# Side-chain replacements in a minibinder against an anti-sigma B factor antagonist

A helical phenylalanine, with arginines just beyond it, marks the binding site on this anti-sigma B factor antagonist from Streptosporangiaceae. The site also includes a nearby patch of leucine, valine and cysteine.

Target sequence: MSTLVHFVTHATGEHAELAVHGEIDASNTALLHDAIQQAVHGGRAVLVIDLTAITYLDSAGINTLFRIHRDLTRTGVELHLVAPVGCCSRYALNLVCAQRLVPIHDSRPELRSLPVARASGAAART

Starting minibinder (63 residues): PKSPEEELEEIMEDVLKNIKKNDAKEYGKYVFDGLEDFYVDLKGVSEKDAKEIFDEILKELEQ

Predicted complex (target, then binder):
């Protein structure tokens, strides 16, 4: 049983959320990839990865996030990251200018709190 | 508006500055590979142009 990283998932009506706890390095990037695949399995168009509780994130982890972003973009899933200012994940993301590629938030994005388009049509729920 | 090649060059230059300022060379090559792949695959940068930018950045990183 690995204790370096663990994942907590939530699903709202509008997006999937995945919180990542612990350390990400080359030894466990496959676990991160698998957790993300499970989180998007329900077919939601938005995934939020919450990196607040990351204690270590190296270049292999960053590369994996870029590859995940690419793969999700190809399949129509919009990726958002949560990494508060001052946490180690935000430091690593700033080093690599990830904010130019993917939205990075201080807290879980207000997508859950945004008004869902009026309930007059199914297309308005996306 | 900037071409995707110009965007890639700018982001790689900014990452290089950040890596040098923070003495974080271990982030460099792996991250630059990821950026190259992203721009080639999704933004339409040719492999030739991306390789030229990547090779220039790696030379500067090793200085």
């Amino acid at each position: 049983m690995s204790t370096l990283v663990h994942f907590v998932t939530h699903a709202t009506g509008e997006h999937a959320e995945l919180a990542v706890h612990g350390e990400i390095d080359a030894s466990n990037t496959a676990l991160l990839h698998d957790a993300i695949q499970q989180a998007v399995h329900g077919g939601r168009a938005v995934l939020v990865i919450d990196l607040t509780a990351i204690t270590y994130l190296d270049s292999a982890g960053i590369n994996t996030l870029f590859r995940i972003h690419r793969d999700l973009t190809r399949t129509g899933v919009e990726l958002h990251l949560v990494a508060p200012v001052g946490c180690c994940s935000r430091y690593a993301l700033n080093l690599v200018c990830a904010q130019r590629l993917v939205p990075i938030h201080d807290s879980r994005p207000e997508l859950r709190s945004l008004p869902v388009a009026r309930a007059s049509g199914a297309a308005a729920r996306t | 508006p900037k071409s995707p090649e110009e965007e890639l060059e700018e982001i790689m230059e900014d990452v290089l500055k950040n890596i040098k300022k923070n003495d974080a060379k271990e982030y460099g090559k792996y991250v630059f590979d990821g950026l190259e792949d992203f721009y080639v695959d999704l933004k339409g940068v040719s492999e030739k142009d991306a390789k030229e930018i990547f090779d220039e950045i790696l030379k500067e990183l090793e200085q």

All structures and outcomes here come from computational prediction, not measurement. Each trial makes replacements in the binder and is compared with the parent sequence, the best design up to that point.

## Trial 1. E10I + V15F + F38R

E10I + V15F + F38R is predicted to weaken binding greatly, and no reliable complex emerges. In the parent sequence, V15 meets target V96 and C97, while F38 lies against target H69, R70 and L101. Crowding at position 15 or a positive charge beside target R70 could be responsible.

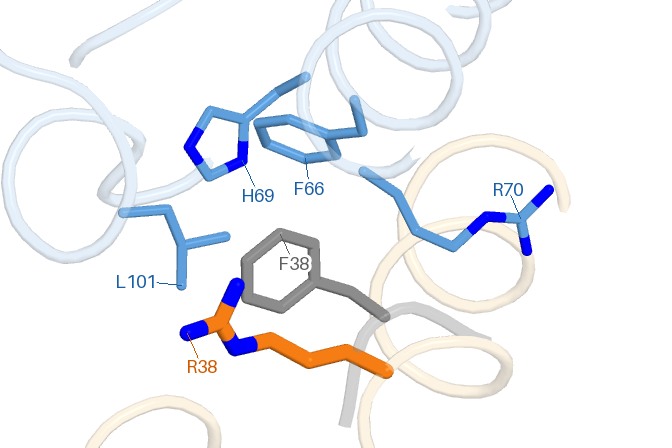
Binder F38R (old side chain gray, new orange) with target F66, H69, R70 and L101 (blue). Here and below, any dashes link polar atoms that lie close in one sampled model; the description keeps to bonds found in a majority of the models.

## Trial 2. L42N

L42N underperforms in silico. Leucine on helix 2 rests against target R70, T73 and R74. Asparagine keeps T73 and hydrogen-bonds to the R70 backbone, but loses R74. That bond and new salt bridges elsewhere apparently fail to repay the lost nonpolar contact.

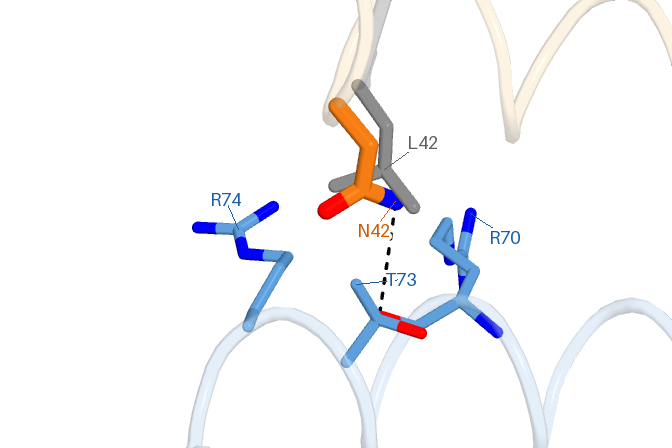
Binder L42N with target R70, T73 and R74.

## Trial 3. N22G + D37Y

With N22G + D37Y, predicted affinity is lower. Tyrosine engages target R67 and R70 more fully than aspartate did, hydrogen-bonding to R67. However, glycine gives up target L95, and binder I11 loses target C97 and L101, suggesting that helix 1 loosens.

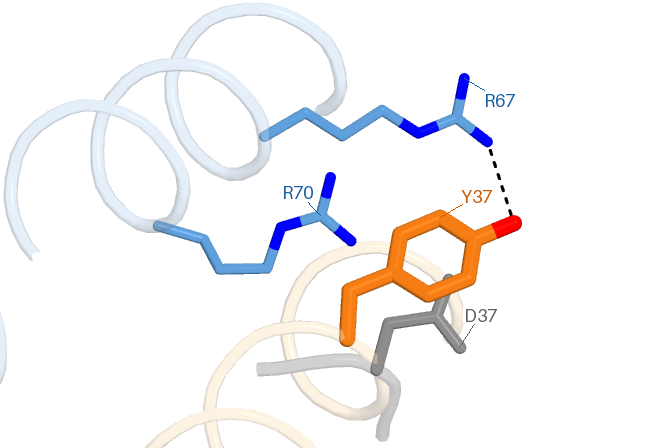
Binder D37Y with target R67 and R70.

## Trial 4. Y27M + Y39R + D41K

Y27M + Y39R + D41K is predicted to be strongly deleterious, leaving the binding mode unresolved. It removes aromatic rings from beside target L95 and L101. It also puts lysine where D41 formed salt bridges with target R70 and R74, so repulsion may contribute.

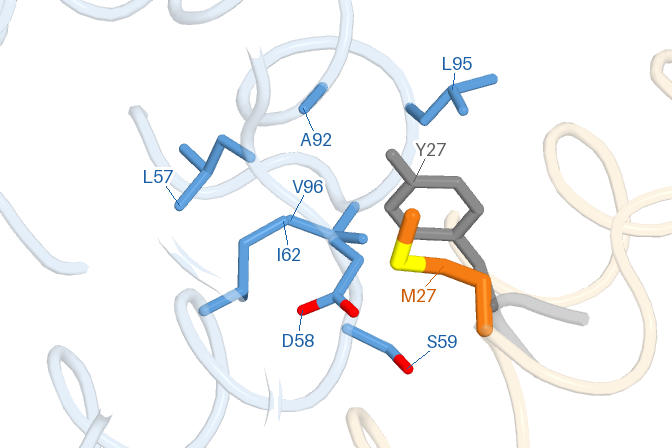
Binder Y27M with target L57, D58, S59, I62, A92, L95 and V96.

## Trial 5. Y27W + D41N

Y27W + D41N outperforms the parent sequence in silico and replaces it. Tryptophan forfeits tyrosine's hydrogen bond to the target L57 backbone, but its larger ring extends the contact with target A92 and L95 to V96. N41 stays against target R70 and R74 without the salt bridges. Elsewhere, binder N22 hydrogen-bonds to target Y91, and binder D33 pairs with target R67. Better nonpolar burial is plausible, although neither replacement is tested alone.

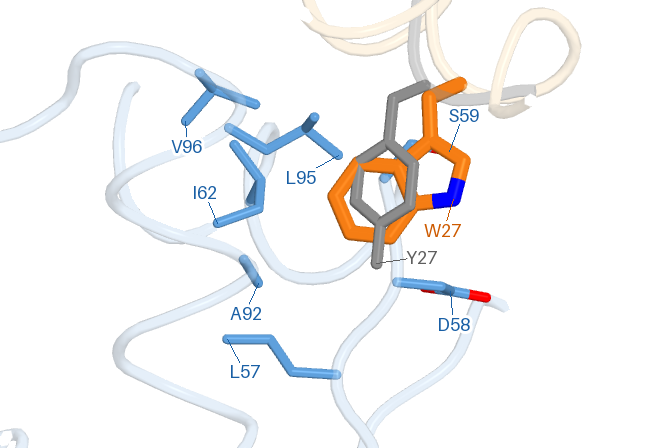
Binder Y27W with target L57, D58, S59, I62, A92, L95 and V96.

## Trial 6. L42N

In the new background, L42N is again computed to be unfavorable. Asparagine hydrogen-bonds to the target R70 backbone, retains leucine's contacts with R70 and T73, and even reaches R74. These contacts do not explain the decline.

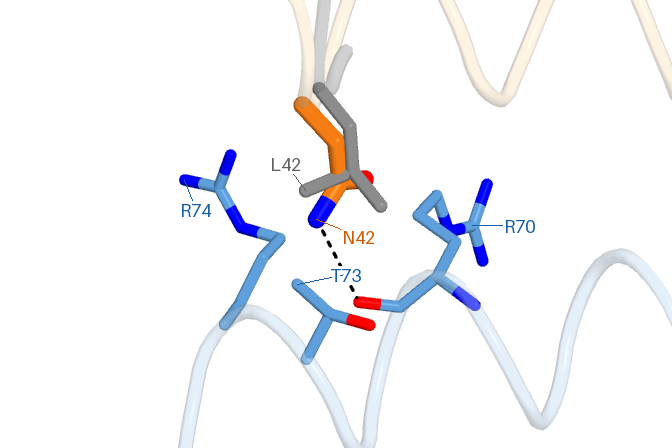
Binder L42N with target R70, T73 and R74.

## Trial 7. D37E + Y39I

Predicted affinity is much lower for D37E + Y39I, whose placement on the target is uncertain. D37 had formed salt bridges with target R67 and R70, and Y39 had touched target L101. Glutamate preserves the charge, so its extra length or the β-branched isoleucine in helix 2 may be the problem.

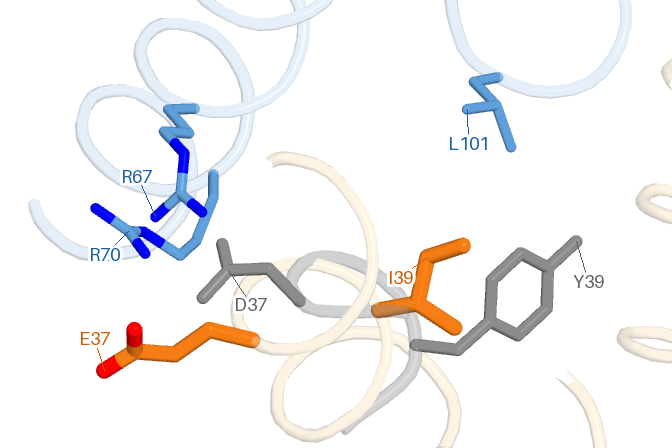
Binder D37E + Y39I, laid onto the earlier design's pose, with target R67, R70 and L101.

## Trial 8. G34T

G34T is predicted to weaken binding. Glycine only grazes target N63 and F66, whereas threonine contacts both and hydrogen-bonds to N63. Meanwhile, the binder Y30 backbone loses its bond to target N63, and binder D33 its salt bridge to target R67. A branched side chain may disturb the seating of helix 2.

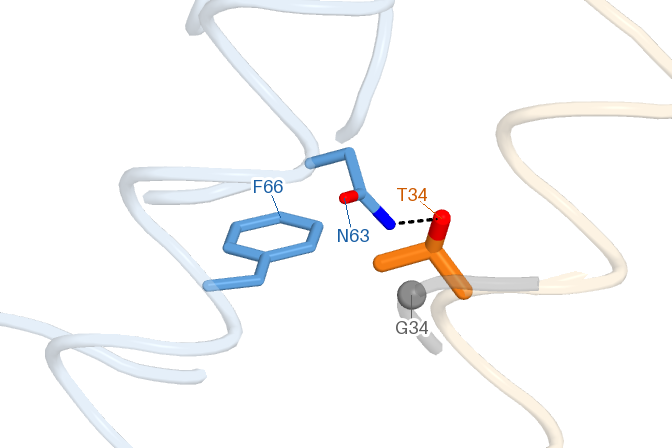
Binder G34T with target N63 and F66.

## Trial 9. N22L + F38G + L42V

N22L + F38G + L42V underperforms severely in silico, with no dependable docking. Leucine cannot reproduce N22's hydrogen bond to target Y91, and valine shortens the side chain facing target T73. Glycine removes the ring against target H69, R70 and L101 and may destabilize helix 2.

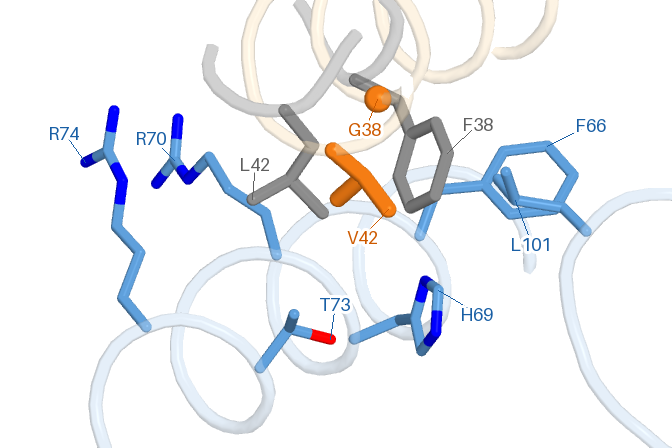
Binder L42V + F38G with target F66, H69, R70, T73, R74 and L101.

## Trial 10. V15I + N18R + W27Y

V15I + N18R + W27Y is computed to be highly unfavorable and yields no trustworthy complex. Tyrosine was accommodated at position 27 in the starting design, which casts suspicion on helix 1. Isoleucine adds bulk beside target V96 and C97, and arginine displaces the short amide bonded to the target L95 backbone.

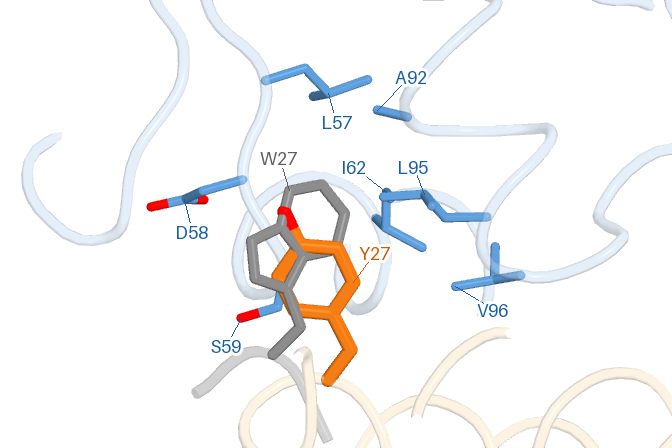
Binder W27Y with target L57, D58, S59, I62, A92, L95 and V96.

## Trial 11. D14N + Y39L

For D14N + Y39L, predicted affinity falls sharply and the binder's position is undefined. Asparagine lacks the charge behind D14's salt bridge to target R100, while leucine replaces the ring beside target L101. Either loss could matter.

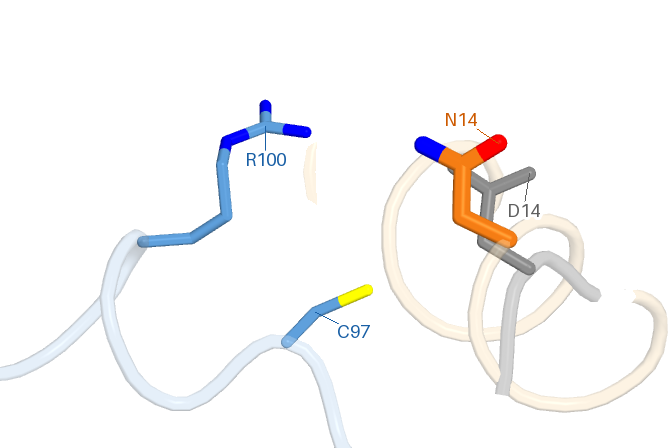
Binder D14N with target C97 and R100.

## Trial 12. I11V + Y30R + L42S

I11V + Y30R + L42S is predicted to be roughly neutral and is not carried forward. Valine keeps target R100 but loses C97 and L101, and serine scarcely reaches target R70. Arginine retains tyrosine's neighbors and hydrogen-bonds to target S59, while binder E10 gains a salt bridge to target R100. Gains and losses may cancel.

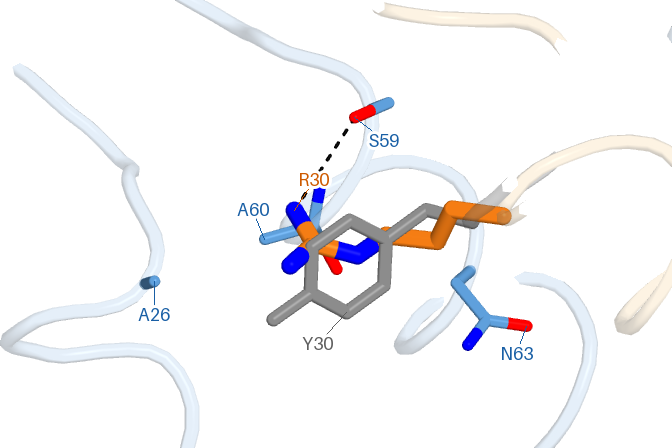
Binder Y30R with target A26, S59, A60 and N63.

## Trial 13. Y30D

Y30D is predicted to be beneficial and joins the parent sequence. Tyrosine lay across target S59, A60 and N63. The smaller aspartate leaves A60, hydrogen-bonds to S59 and preserves the backbone bond to N63. This polar stretch seems better served by a short hydrogen-bond acceptor than by a ring.

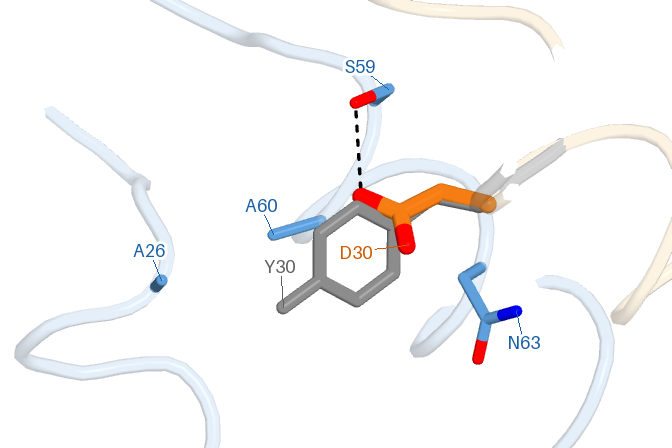
Binder Y30D with target A26, S59, A60 and N63.

## Trial 14. W27L + D33A + L42V

W27L + D33A + L42V lowers predicted affinity. Leucine keeps target S59 and L95 but misses D58, A92 and V96. Alanine abandons D33's hydrogen bond to target N63 and salt bridge to R67, and valine loses target T73. Every replacement trims the interface, so the cost may be shared.

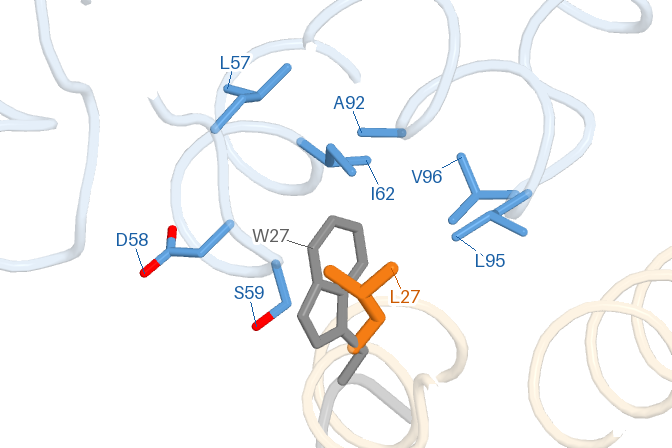
Binder W27L with target L57, D58, S59, I62, A92, L95 and V96.

## Trial 15. E10F + L35A

E10F + L35A is predicted to weaken binding substantially. Phenylalanine gains contact with target R100, but alanine largely withdraws from target F66. Binder I11, D14 and I19 also lose contacts with target C97, R100 and L95, respectively. A cavity at position 35 could unsettle both helices, though E10F may contribute.

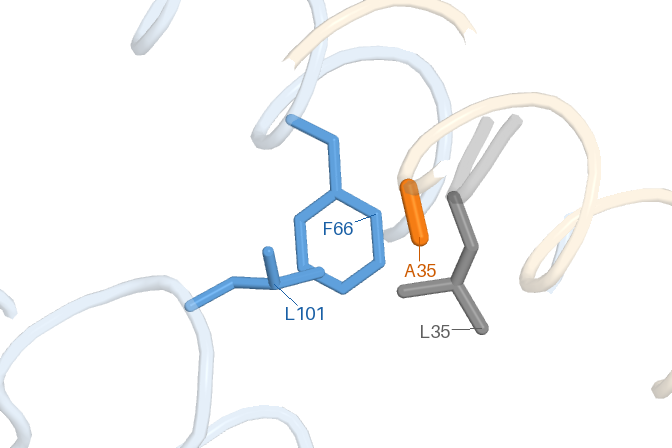
Binder L35A with target F66 and L101.

## Trial 16. I11L + A24K + G34A

I11L + A24K + G34A is predicted to strengthen binding and is retained. L11 keeps target C97 and R100 but releases L101, which binder L35 now contacts in place of Y39. K24 merely brushes target Y91 and L95. A34 settles against target N63 and F66, and unlike threonine it spares the neighboring backbone bond and salt bridge, although binder D33 loses its hydrogen bond to N63. A small, helix-favoring methyl group plausibly fits here, but its contribution is not isolated.

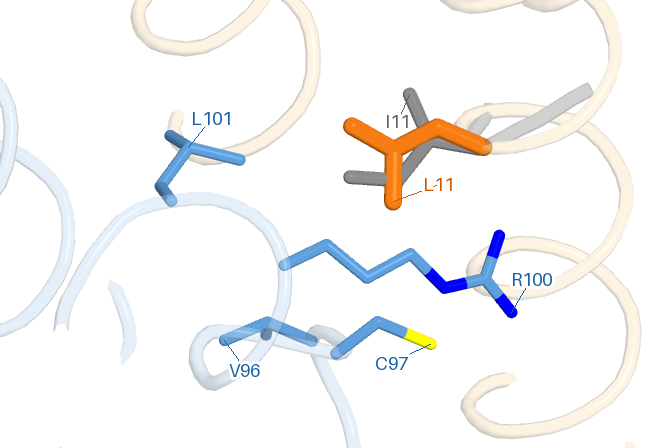
Binder I11L with target V96, C97, R100 and L101.

## Final design

The best design carries I11L + A24K + Y27W + Y30D + G34A + D41N. It far outperforms the starting design in silico, with a confidently modelled interface.

Final sequence: PKSPEEELEELMEDVLKNIKKNDKKEWGKDVFDALEDFYVNLKGVSEKDAKEIFDEILKELEQ

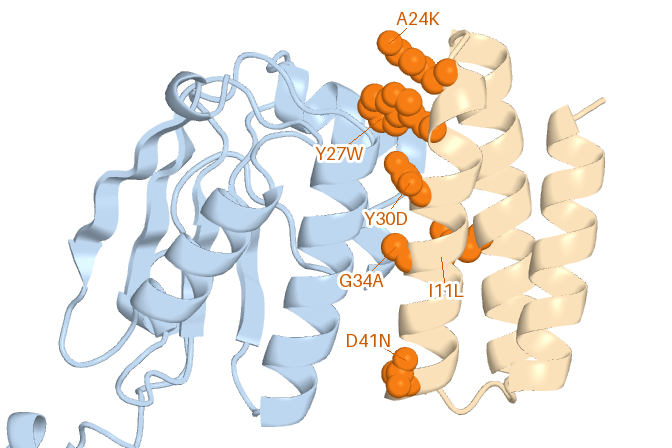
The final complex, with the target pale blue, the binder pale orange and side chains that differ from the start as orange spheres.

## What the predictions favor

The predictions favor a nonpolar center with polar edges. Binder W27 covers target A92, L95 and V96, supported by L11, V15 and V31 around target V96 and C97. Binder A34, L35 and F38 supply small, aliphatic and aromatic side chains, respectively, along target F66, H69 and L101.

At the edges, binder D14, D33 and D37 pair with target R100, R67 and R70, although position 41 can do without an acid. Binder D30 hydrogen-bonds to target S59, and the amides of N18 and N22 bond to the target N94 and L95 backbone and to Y91.

The clearest replacements to avoid are threonine at binder position 34 and asparagine at 42, where leucine is retained. Shrinking W27 or L35, replacing F38 or Y39, and adding positive charge near the target's arginines also accompany poorer predictions, though only in combination with other replacements.